# Reading a Designed Interface: A Minibinder Against an MqsA-Family Antitoxin

The target is a type II toxin-antitoxin system MqsA family antitoxin from a Chloroflexota bacterium, and the sequence shown may be one domain of it. The binder is an 89-residue minibinder.

Target sequence: MDTQEEKMMSCSFCGGELEERLVQHEYRWEGKLFVFEDIPARVCRQCGEKYFDAKVVKAMERAVLCQLKPKRILQVPLFSYSEVAVA

Starting design: SNSFFAFGENPTEEEKDFAYGHLYTLILSLVGGDDEEALAILRALLEDGEIELTPEVFRKLNEALTELKRRGRKYSAEEVYEILKKALQ

The predicted pose of the binder on its target:
């Protein structure tokens, strides 16, 4: 039976164990907000930091830059603090 | 299957892919979640500078980013870029 040293990248911030999950990511480009669902990520069990492979990051970038047709358009409320602040 | 990657002397393309995404994630956190800025920093450092993402380069960048994250403040894209560029010198 082969004895292999398993070495995994741990969370760079806290050293915690990473687990694979599907997550939602809010992608920001040119002041616009894009929402991606079901993105594969490694998420730190201790601090919650999310890590994406480059191929995932590049797929999101391609979708934004090439203006791929989204599943649907979300309506998101936008507030100006000056309008909600009471002087 | 086991998704373990060892970033050794001769990393595979998959190991480089993972390392790149890892750095992207850390930079994104420091610049307040702006993906365009995070990608621009990585492109300027690695692609425009024609720097290969070797284990040594990854280690230097990861250490610098981890230290910045521990300080617990946000950084401008320019600040992050200059700090990382210095870490590679």
């Amino acid at each position: 039976m082969d004895t292999q040293e398993e070495k995994m990248m741990s969370c760079s911030f806290c050293g915690g164990e990473l687990e694979e999950r599907l997550v939602q990511h809010e992608y920001r480009w040119e002041g616009k907000l894009f929402v991606f669902e079901d993105i594969p990520a490694r998420v730190c069990r201790q601090c919650g930091e999310k890590y994406f492979d480059a191929k995932v990051v590049k797929a999101m970038e391609r979708a934004v830059l090439c203006q791929l047709k989204p599943k649907r358009i979300l309506q998101v409320p936008l507030f100006s603090y000056s309008e909600v602040a009471v002087a | 299957s086991n998704s373990f990657f060892a970033f050794g002397e001769n990393p595979t393309e998959e190991e480089k892919d993972f390392a790149y995404g890892h750095l992207y994630t850390l930079i994104l956190s420091l610049v307040g979640g702006d993906d365009e800025e995070a990608l621009a920093i990585l492109r300027a450092l690695l692609e425009d500078g024609e720097i290969e993402l070797t284990p040594e380069v990854f280690r230097k960048l990861n250490e610098a980013l981890t230290e910045l994250k521990r300080r617990g403040r946000k950084y401008s894209a320019e600040e992050v870029y200059e700090i990382l560029k210095k870490a590679l010198q």

The structures, and every verdict on them, are computed rather than measured. Each variant carries one substitution and is compared with the current lead, the best design so far; it replaces the lead only if it is predicted to be better.

The site on the target combines strands (His25 to Trp29, Arg42, Glu49 to Tyr51), helical residues (including Met8, Ala54, Lys55, Val57 and Glu61) and loops (including Met9, Ser12, Phe13, Glu30, Phe52 and Asp53). Three binder helices cover it. Helix 1 runs past Ala54, Val57, Tyr51 and Ser12. Helix 2 pairs Asp35 and Glu36 with the backbone near Arg28, and places Leu39 and Arg43 by Glu61. Helix 3 brings Asn62 to Ser12 and Lys69 to Phe13 and Glu49.

## 1. T25M

Thr25, in binder helix 1, packs on target Glu49 and Tyr51, and its side chain hydrogen-bonds to the backbone of Lys50. This variant replaces it with methionine.

The substitution is expected to make no clear difference, so the starting design remains the current lead. Met25 packs on Lys50, Tyr51 and Phe52 but gives up the hydrogen bond, while binder His22 gains packing on Ser12. Added apolar contact may offset the lost polar one.

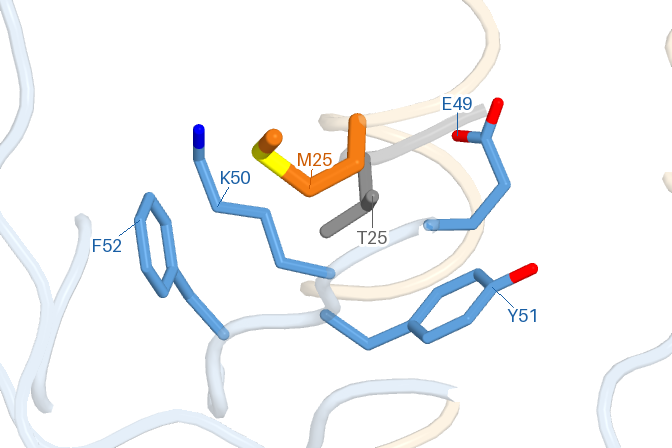
Close-up of T25M, with the old side chain in gray, the new one in orange, and target residues Glu49, Lys50, Tyr51 and Phe52 in blue. Only one of the repeated predictions is pictured each time, with dashes for its possible hydrogen bonds; the description keeps to bonds found in a majority of the models.

## 2. F18I

Phe18, also in helix 1, lies against target Met9 and Arg42. Here a branched aliphatic side chain, isoleucine, takes the place of the aromatic ring.

This one is expected to help, and F18I becomes the current lead. Ile18 rests on the same two residues, Met9 and Arg42, so the listed contacts do not explain the gain. They show only that the ring is not needed to reach either neighbor.

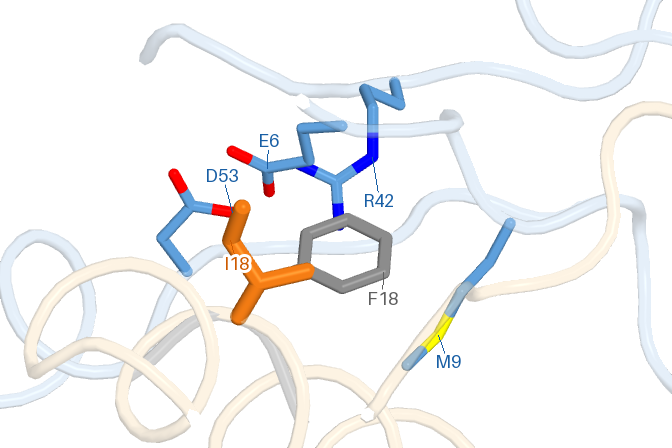
Close-up of F18I, with target residues Glu6, Met9, Arg42 and Asp53.

## 3. Y24N

Tyr24 sits in the middle of helix 1 and packs on target Val57. The variant puts asparagine there, which is smaller and more polar.

The prediction is that this hurts, and the lead stays as it was. Asn24 makes no steady contact with the target. Changes also appear on helix 2: Asp35 loses its hydrogen bond to His25, and Glu36 loses both its backbone pairing with Arg28 and its side-chain hydrogen bond to the backbone of Glu30. Asp34 picks up contacts with Trp29 and Glu30 instead. A likely reason is that a short polar side chain cannot replace tyrosine's apolar contact with valine.

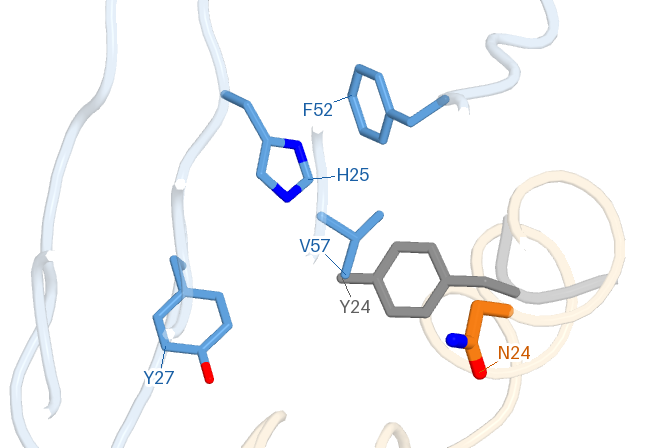
Close-up of Y24N, with target residues His25, Tyr27, Phe52 and Val57.

## 4. A6G

Ala6 lies in the loop before helix 1 and makes only marginal contact with target Lys7. Glycine removes its one side-chain carbon.

The substitution is expected to help, and it is carried forward alongside F18I. Yet Gly6 has no steady contact of its own, and Ile18 no longer packs on Met9. Nothing in the contacts accounts for the improvement; the cause may lie in the loop itself, but that remains open.

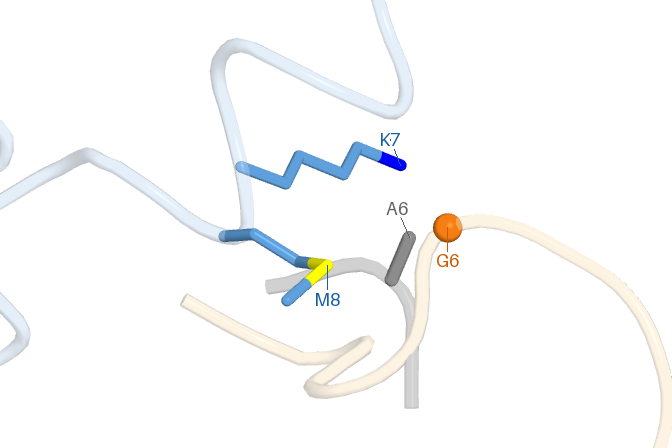
Close-up of A6G, with target residues Lys7 and Met8.

## 5. K69R

In the current lead, Lys69 of helix 3 packs on target Phe13. Arginine keeps the positive charge on a larger head group.

No clear change is expected, and the lead stands. Arg69 still packs on Phe13 and adds a salt bridge with Glu49, while binder Ser29 loses its packing on Phe13. The two side chains share a charge, which probably makes them near-equivalent here.

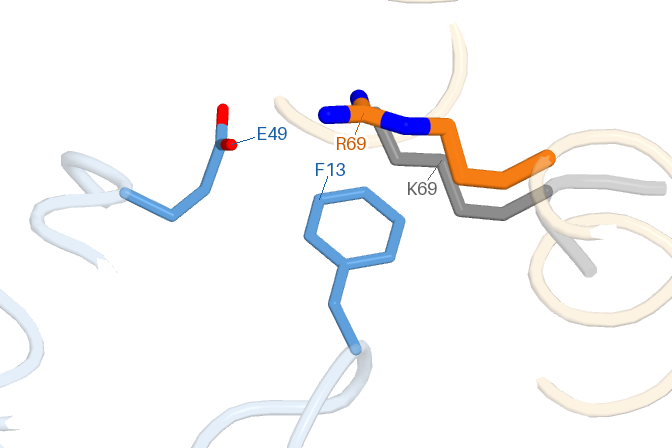
Close-up of K69R, with target residues Phe13 and Glu49.

## 6. Y24K

This variant returns to Tyr24, the residue that packs on target Val57, and substitutes lysine: long, flexible and positively charged.

It is expected to hurt badly, so Tyr24 stays. The model is too uncertain to say where Lys24 goes, and no contacts can be read from it. The plausible reading is that a charged group is a poor partner for valine, in line with the weaker prediction for asparagine at this position.

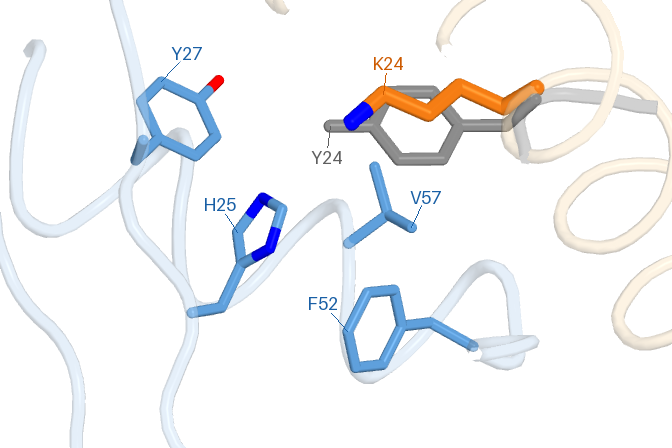
Close-up of Y24K, with target residues His25, Tyr27, Phe52 and Val57.

## 7. L26F

Leu26, in helix 1, packs on target Ser12 and Phe13. Phenylalanine offers a bulkier, aromatic side chain in its place.

A large loss is predicted, and the lead is unchanged. Phe26 touches the same two residues, but its surroundings suffer: Ser29 no longer packs on Phe13, and Asn62 loses its hydrogen bond to Ser12. The extra bulk may be disturbing these neighbors.

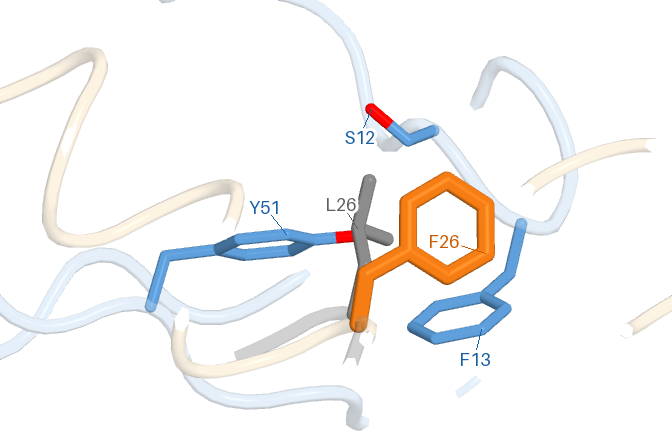
Close-up of L26F, with target residues Ser12, Phe13 and Tyr51.

## 8. L39S

Leu39, on helix 2, packs on target Val57 and Glu61. Serine is much smaller and polar.

The substitution is expected to hurt, so leucine is retained. Ser39 contacts Trp29 rather than Val57 and Glu61. Ser29 also loses Phe13, and a new salt bridge between binder Asp17 and target Lys55 does not rescue the prediction. Loss of apolar contact with Val57 is the likeliest cause.

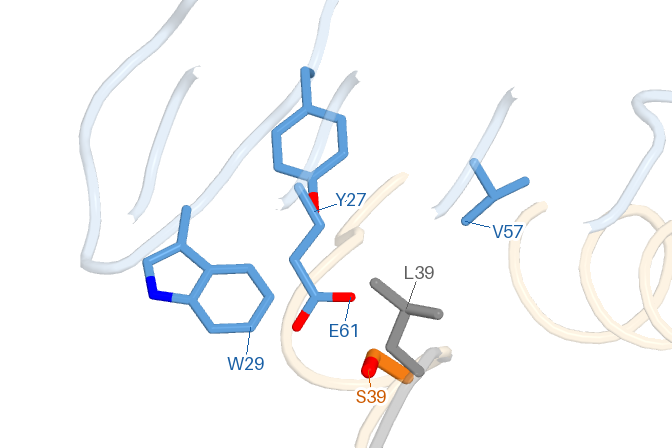
Close-up of L39S, with target residues Tyr27, Trp29, Val57 and Glu61.

## 9. D17F

Asp17, near the start of helix 1, packs on target Ala54 and Lys55. Its side chain hydrogen-bonds to the backbone of both, and its own backbone pairs with that of Ala54. One feature looks unfavorable: its negative charge sits close to Asp53. Phenylalanine removes that charge.

Even so, the variant is expected to hurt badly, and Asp17 remains. Phe17 keeps the backbone pairing and the packing on Ala54, but its side chain cannot form hydrogen bonds, which probably matters here. Leu39 also loses its contact with Val57.

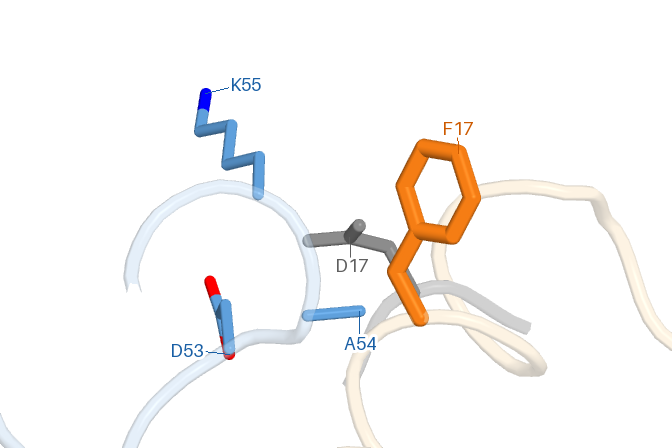
Close-up of D17F, with target residues Asp53, Ala54 and Lys55.

## 10. D17Y

The same aspartate, with the same contacts to Ala54 and Lys55, is now replaced by tyrosine, an aromatic residue that does carry a hydroxyl.

Again the expected harm is large, and the lead does not move. The modelled position of Tyr17 is too uncertain to interpret. Since both large aromatics fare very poorly, size may be part of the problem, and a hydroxyl does not cure it.

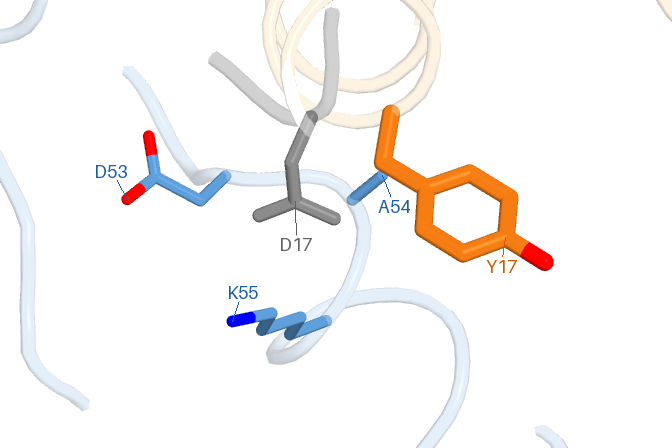
Close-up of D17Y, with target residues Asp53, Ala54 and Lys55.

## 11. T25S

Thr25 still packs on target Glu49 and Tyr51 and hydrogen-bonds to the backbone of Lys50. Serine keeps the hydroxyl and drops a methyl group.

This is expected to help, and T25S joins F18I and A6G in the current lead. Ser25 packs on Tyr51 and hydrogen-bonds to the backbone of Phe52 instead. Nearby, Ser29 gains a hydrogen bond to Glu49 in place of its packing on Phe13, and Lys69 forms a salt bridge with Glu49. The smaller side chain may allow this more polar arrangement.

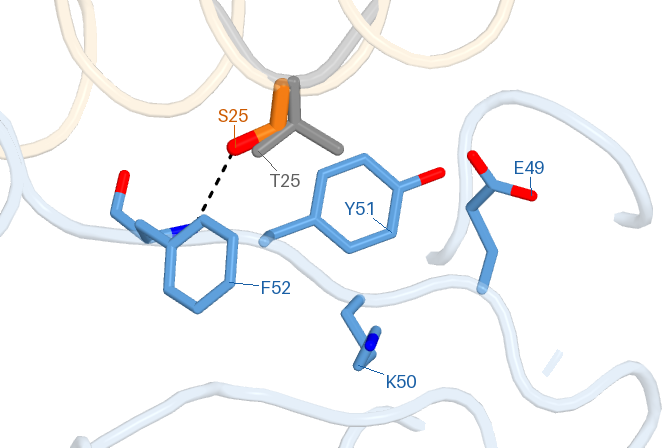
Close-up of T25S, with target residues Glu49, Lys50, Tyr51 and Phe52.

## 12. D17S

In the new lead, Asp17 packs on target Ala54 and Lys55, hydrogen-bonds to the backbone of Lys55, and still lies near the like-charged Asp53. Serine is small, neutral and able to hydrogen-bond.

The variant is expected to hurt, though less severely than the aromatics did, and aspartate stays. Ser17 hydrogen-bonds to Asp53 and keeps the backbone pairing with Ala54, but loses its link to Lys55. Binder Phe5 gains packing on target Glu5. Relieving the like charge seems not to repay the lost contacts.

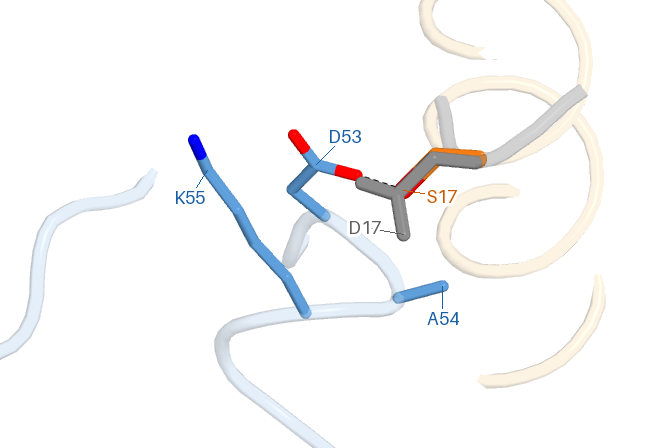
Close-up of D17S, with target residues Asp53, Ala54 and Lys55.

## 13. S25L

Ser25 packs on target Tyr51 and hydrogen-bonds to the backbone of Phe52. Leucine is larger and wholly apolar.

The predicted harm is large, and serine is kept. Leu25 packs on Lys50 and Phe52, while Leu26 loses Ser12 and Tyr51, and Ser29 loses its hydrogen bond to Glu49. The missing hydroxyl may contribute, but methionine lacked it too and matched threonine in an earlier lead, so the disturbed neighbors may matter as much.

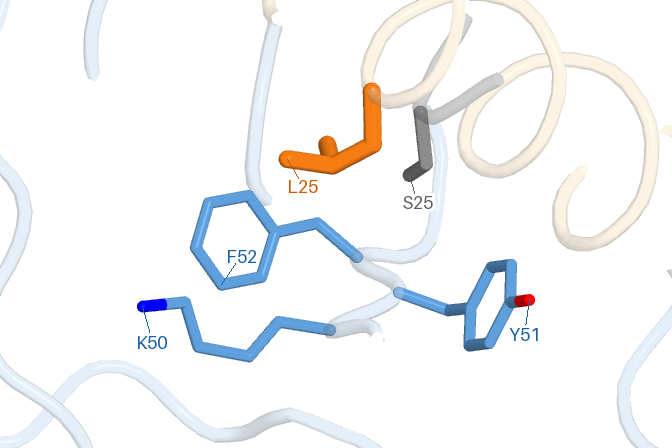
Close-up of S25L, with target residues Lys50, Tyr51 and Phe52.

## 14. D35E

Asp35, on helix 2, hydrogen-bonds to target His25, packs on Tyr27, and meets the backbone of Arg28 through both its side chain and its own backbone. Glutamate has the same charge on a longer side chain.

The change is expected to hurt, so the lead holds. Glu35 keeps His25, Tyr27 and the backbone pairing, and packs on Arg28, but its side chain no longer hydrogen-bonds to the Arg28 backbone. Glu36 loses its backbone pairing there as well, while Thr66 gains a hydrogen bond to the backbone of Ser12. With charge unchanged, side-chain length is the likely culprit.

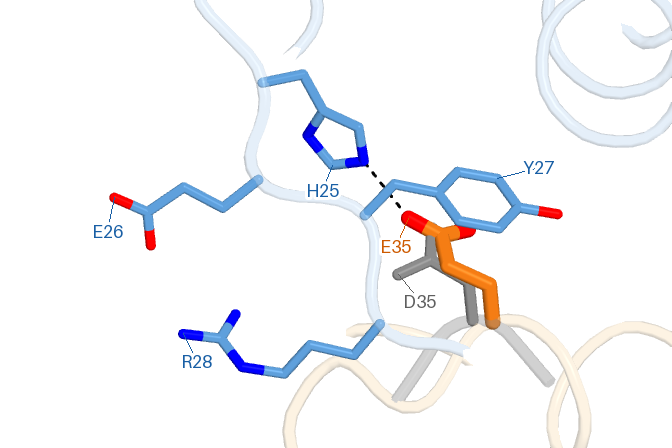
Close-up of D35E, with target residues His25, Glu26, Tyr27 and Arg28.

## 15. S29D

Ser29, toward the end of helix 1, hydrogen-bonds to target Glu49. Aspartate brings a negative charge to the same place.

No clear change is expected, and the lead is kept. Asp29 sits close to the like-charged Glu49, which would ordinarily be unfavorable; the contacts do not show why no penalty appears.

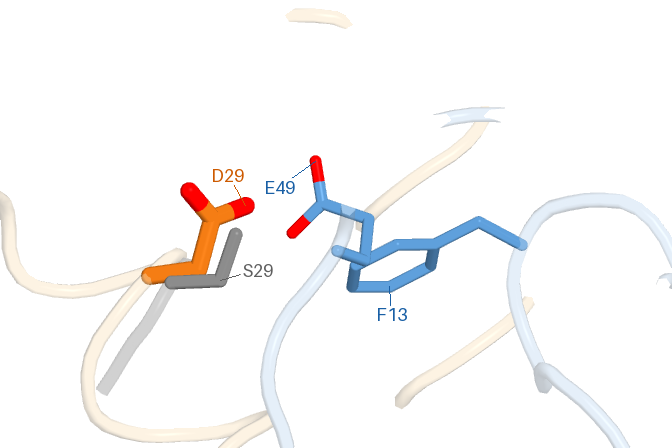
Close-up of S29D, with target residues Phe13 and Glu49.

## 16. T66V

Thr66, on helix 3, makes only slight contact with target Ser12. Valine is similar in size but has no hydroxyl.

The two designs are predicted to be about equal, and threonine remains. Val66 packs on Ser12, as His22 now does, but Leu26 loses that contact and Ser29 loses its hydrogen bond to Glu49. Gains and losses may simply cancel.

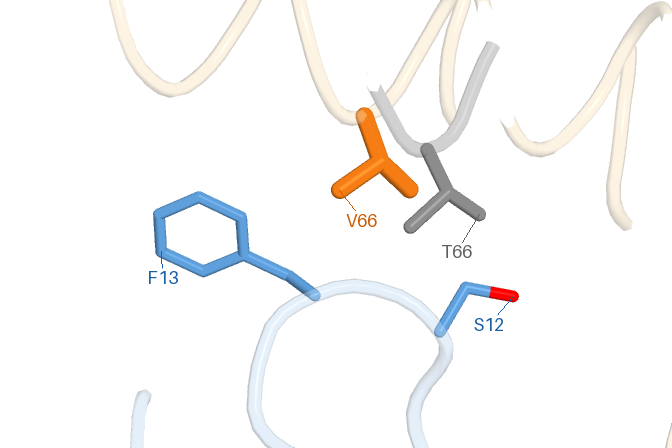
Close-up of T66V, with target residues Ser12 and Phe13.

## The final design

The best design overall combines F18I, A6G and T25S, and is predicted to be far better than the start.

Final design: SNSFFGFGENPTEEEKDIAYGHLYSLILSLVGGDDEEALAILRALLEDGEIELTPEVFRKLNEALTELKRRGRKYSAEEVYEILKKALQ

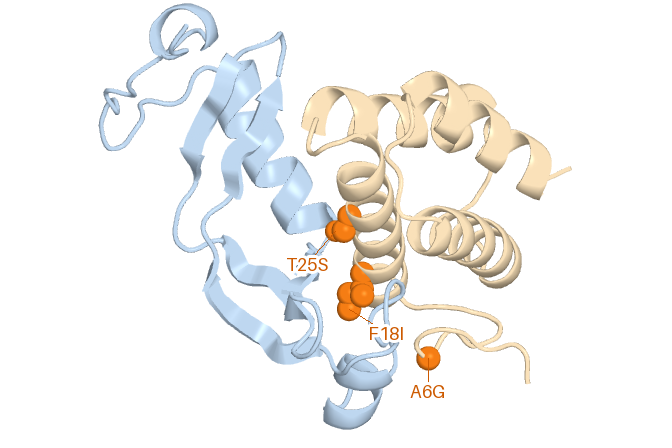
The whole final complex, with the target in pale blue, the binder in pale orange, and the side chains that differ from the start as orange spheres.

## What this target wants from a binder

The predictions favor an apolar residue facing Val57: tyrosine at 24 and leucine at 39 both outperform the polar replacements tried. Beside Ala54 and Lys55, they favor aspartate at 17, despite nearby Asp53; serine is worse and large aromatics much worse. Against His25 and the Arg28 backbone, aspartate at 35 is preferred to the longer glutamate.

Next to Tyr51 and Phe52, position 25 favors a small hydroxyl residue, with serine ahead of threonine and leucine strongly disfavored. By Ser12 and Phe13, leucine at 26 suits the site better than phenylalanine. Isoleucine at 18 and glycine at 6 are also favored, for reasons the contacts leave unexplained.

Some positions look tolerant: 69 accepts either lysine or arginine near Phe13 and Glu49, and the single changes tried at 29 and 66 make little difference. The main things to avoid are polar or charged replacements against Val57 and added bulk at 17 or 26. A new contact is not enough by itself: several variants gain one and are still predicted to be worse.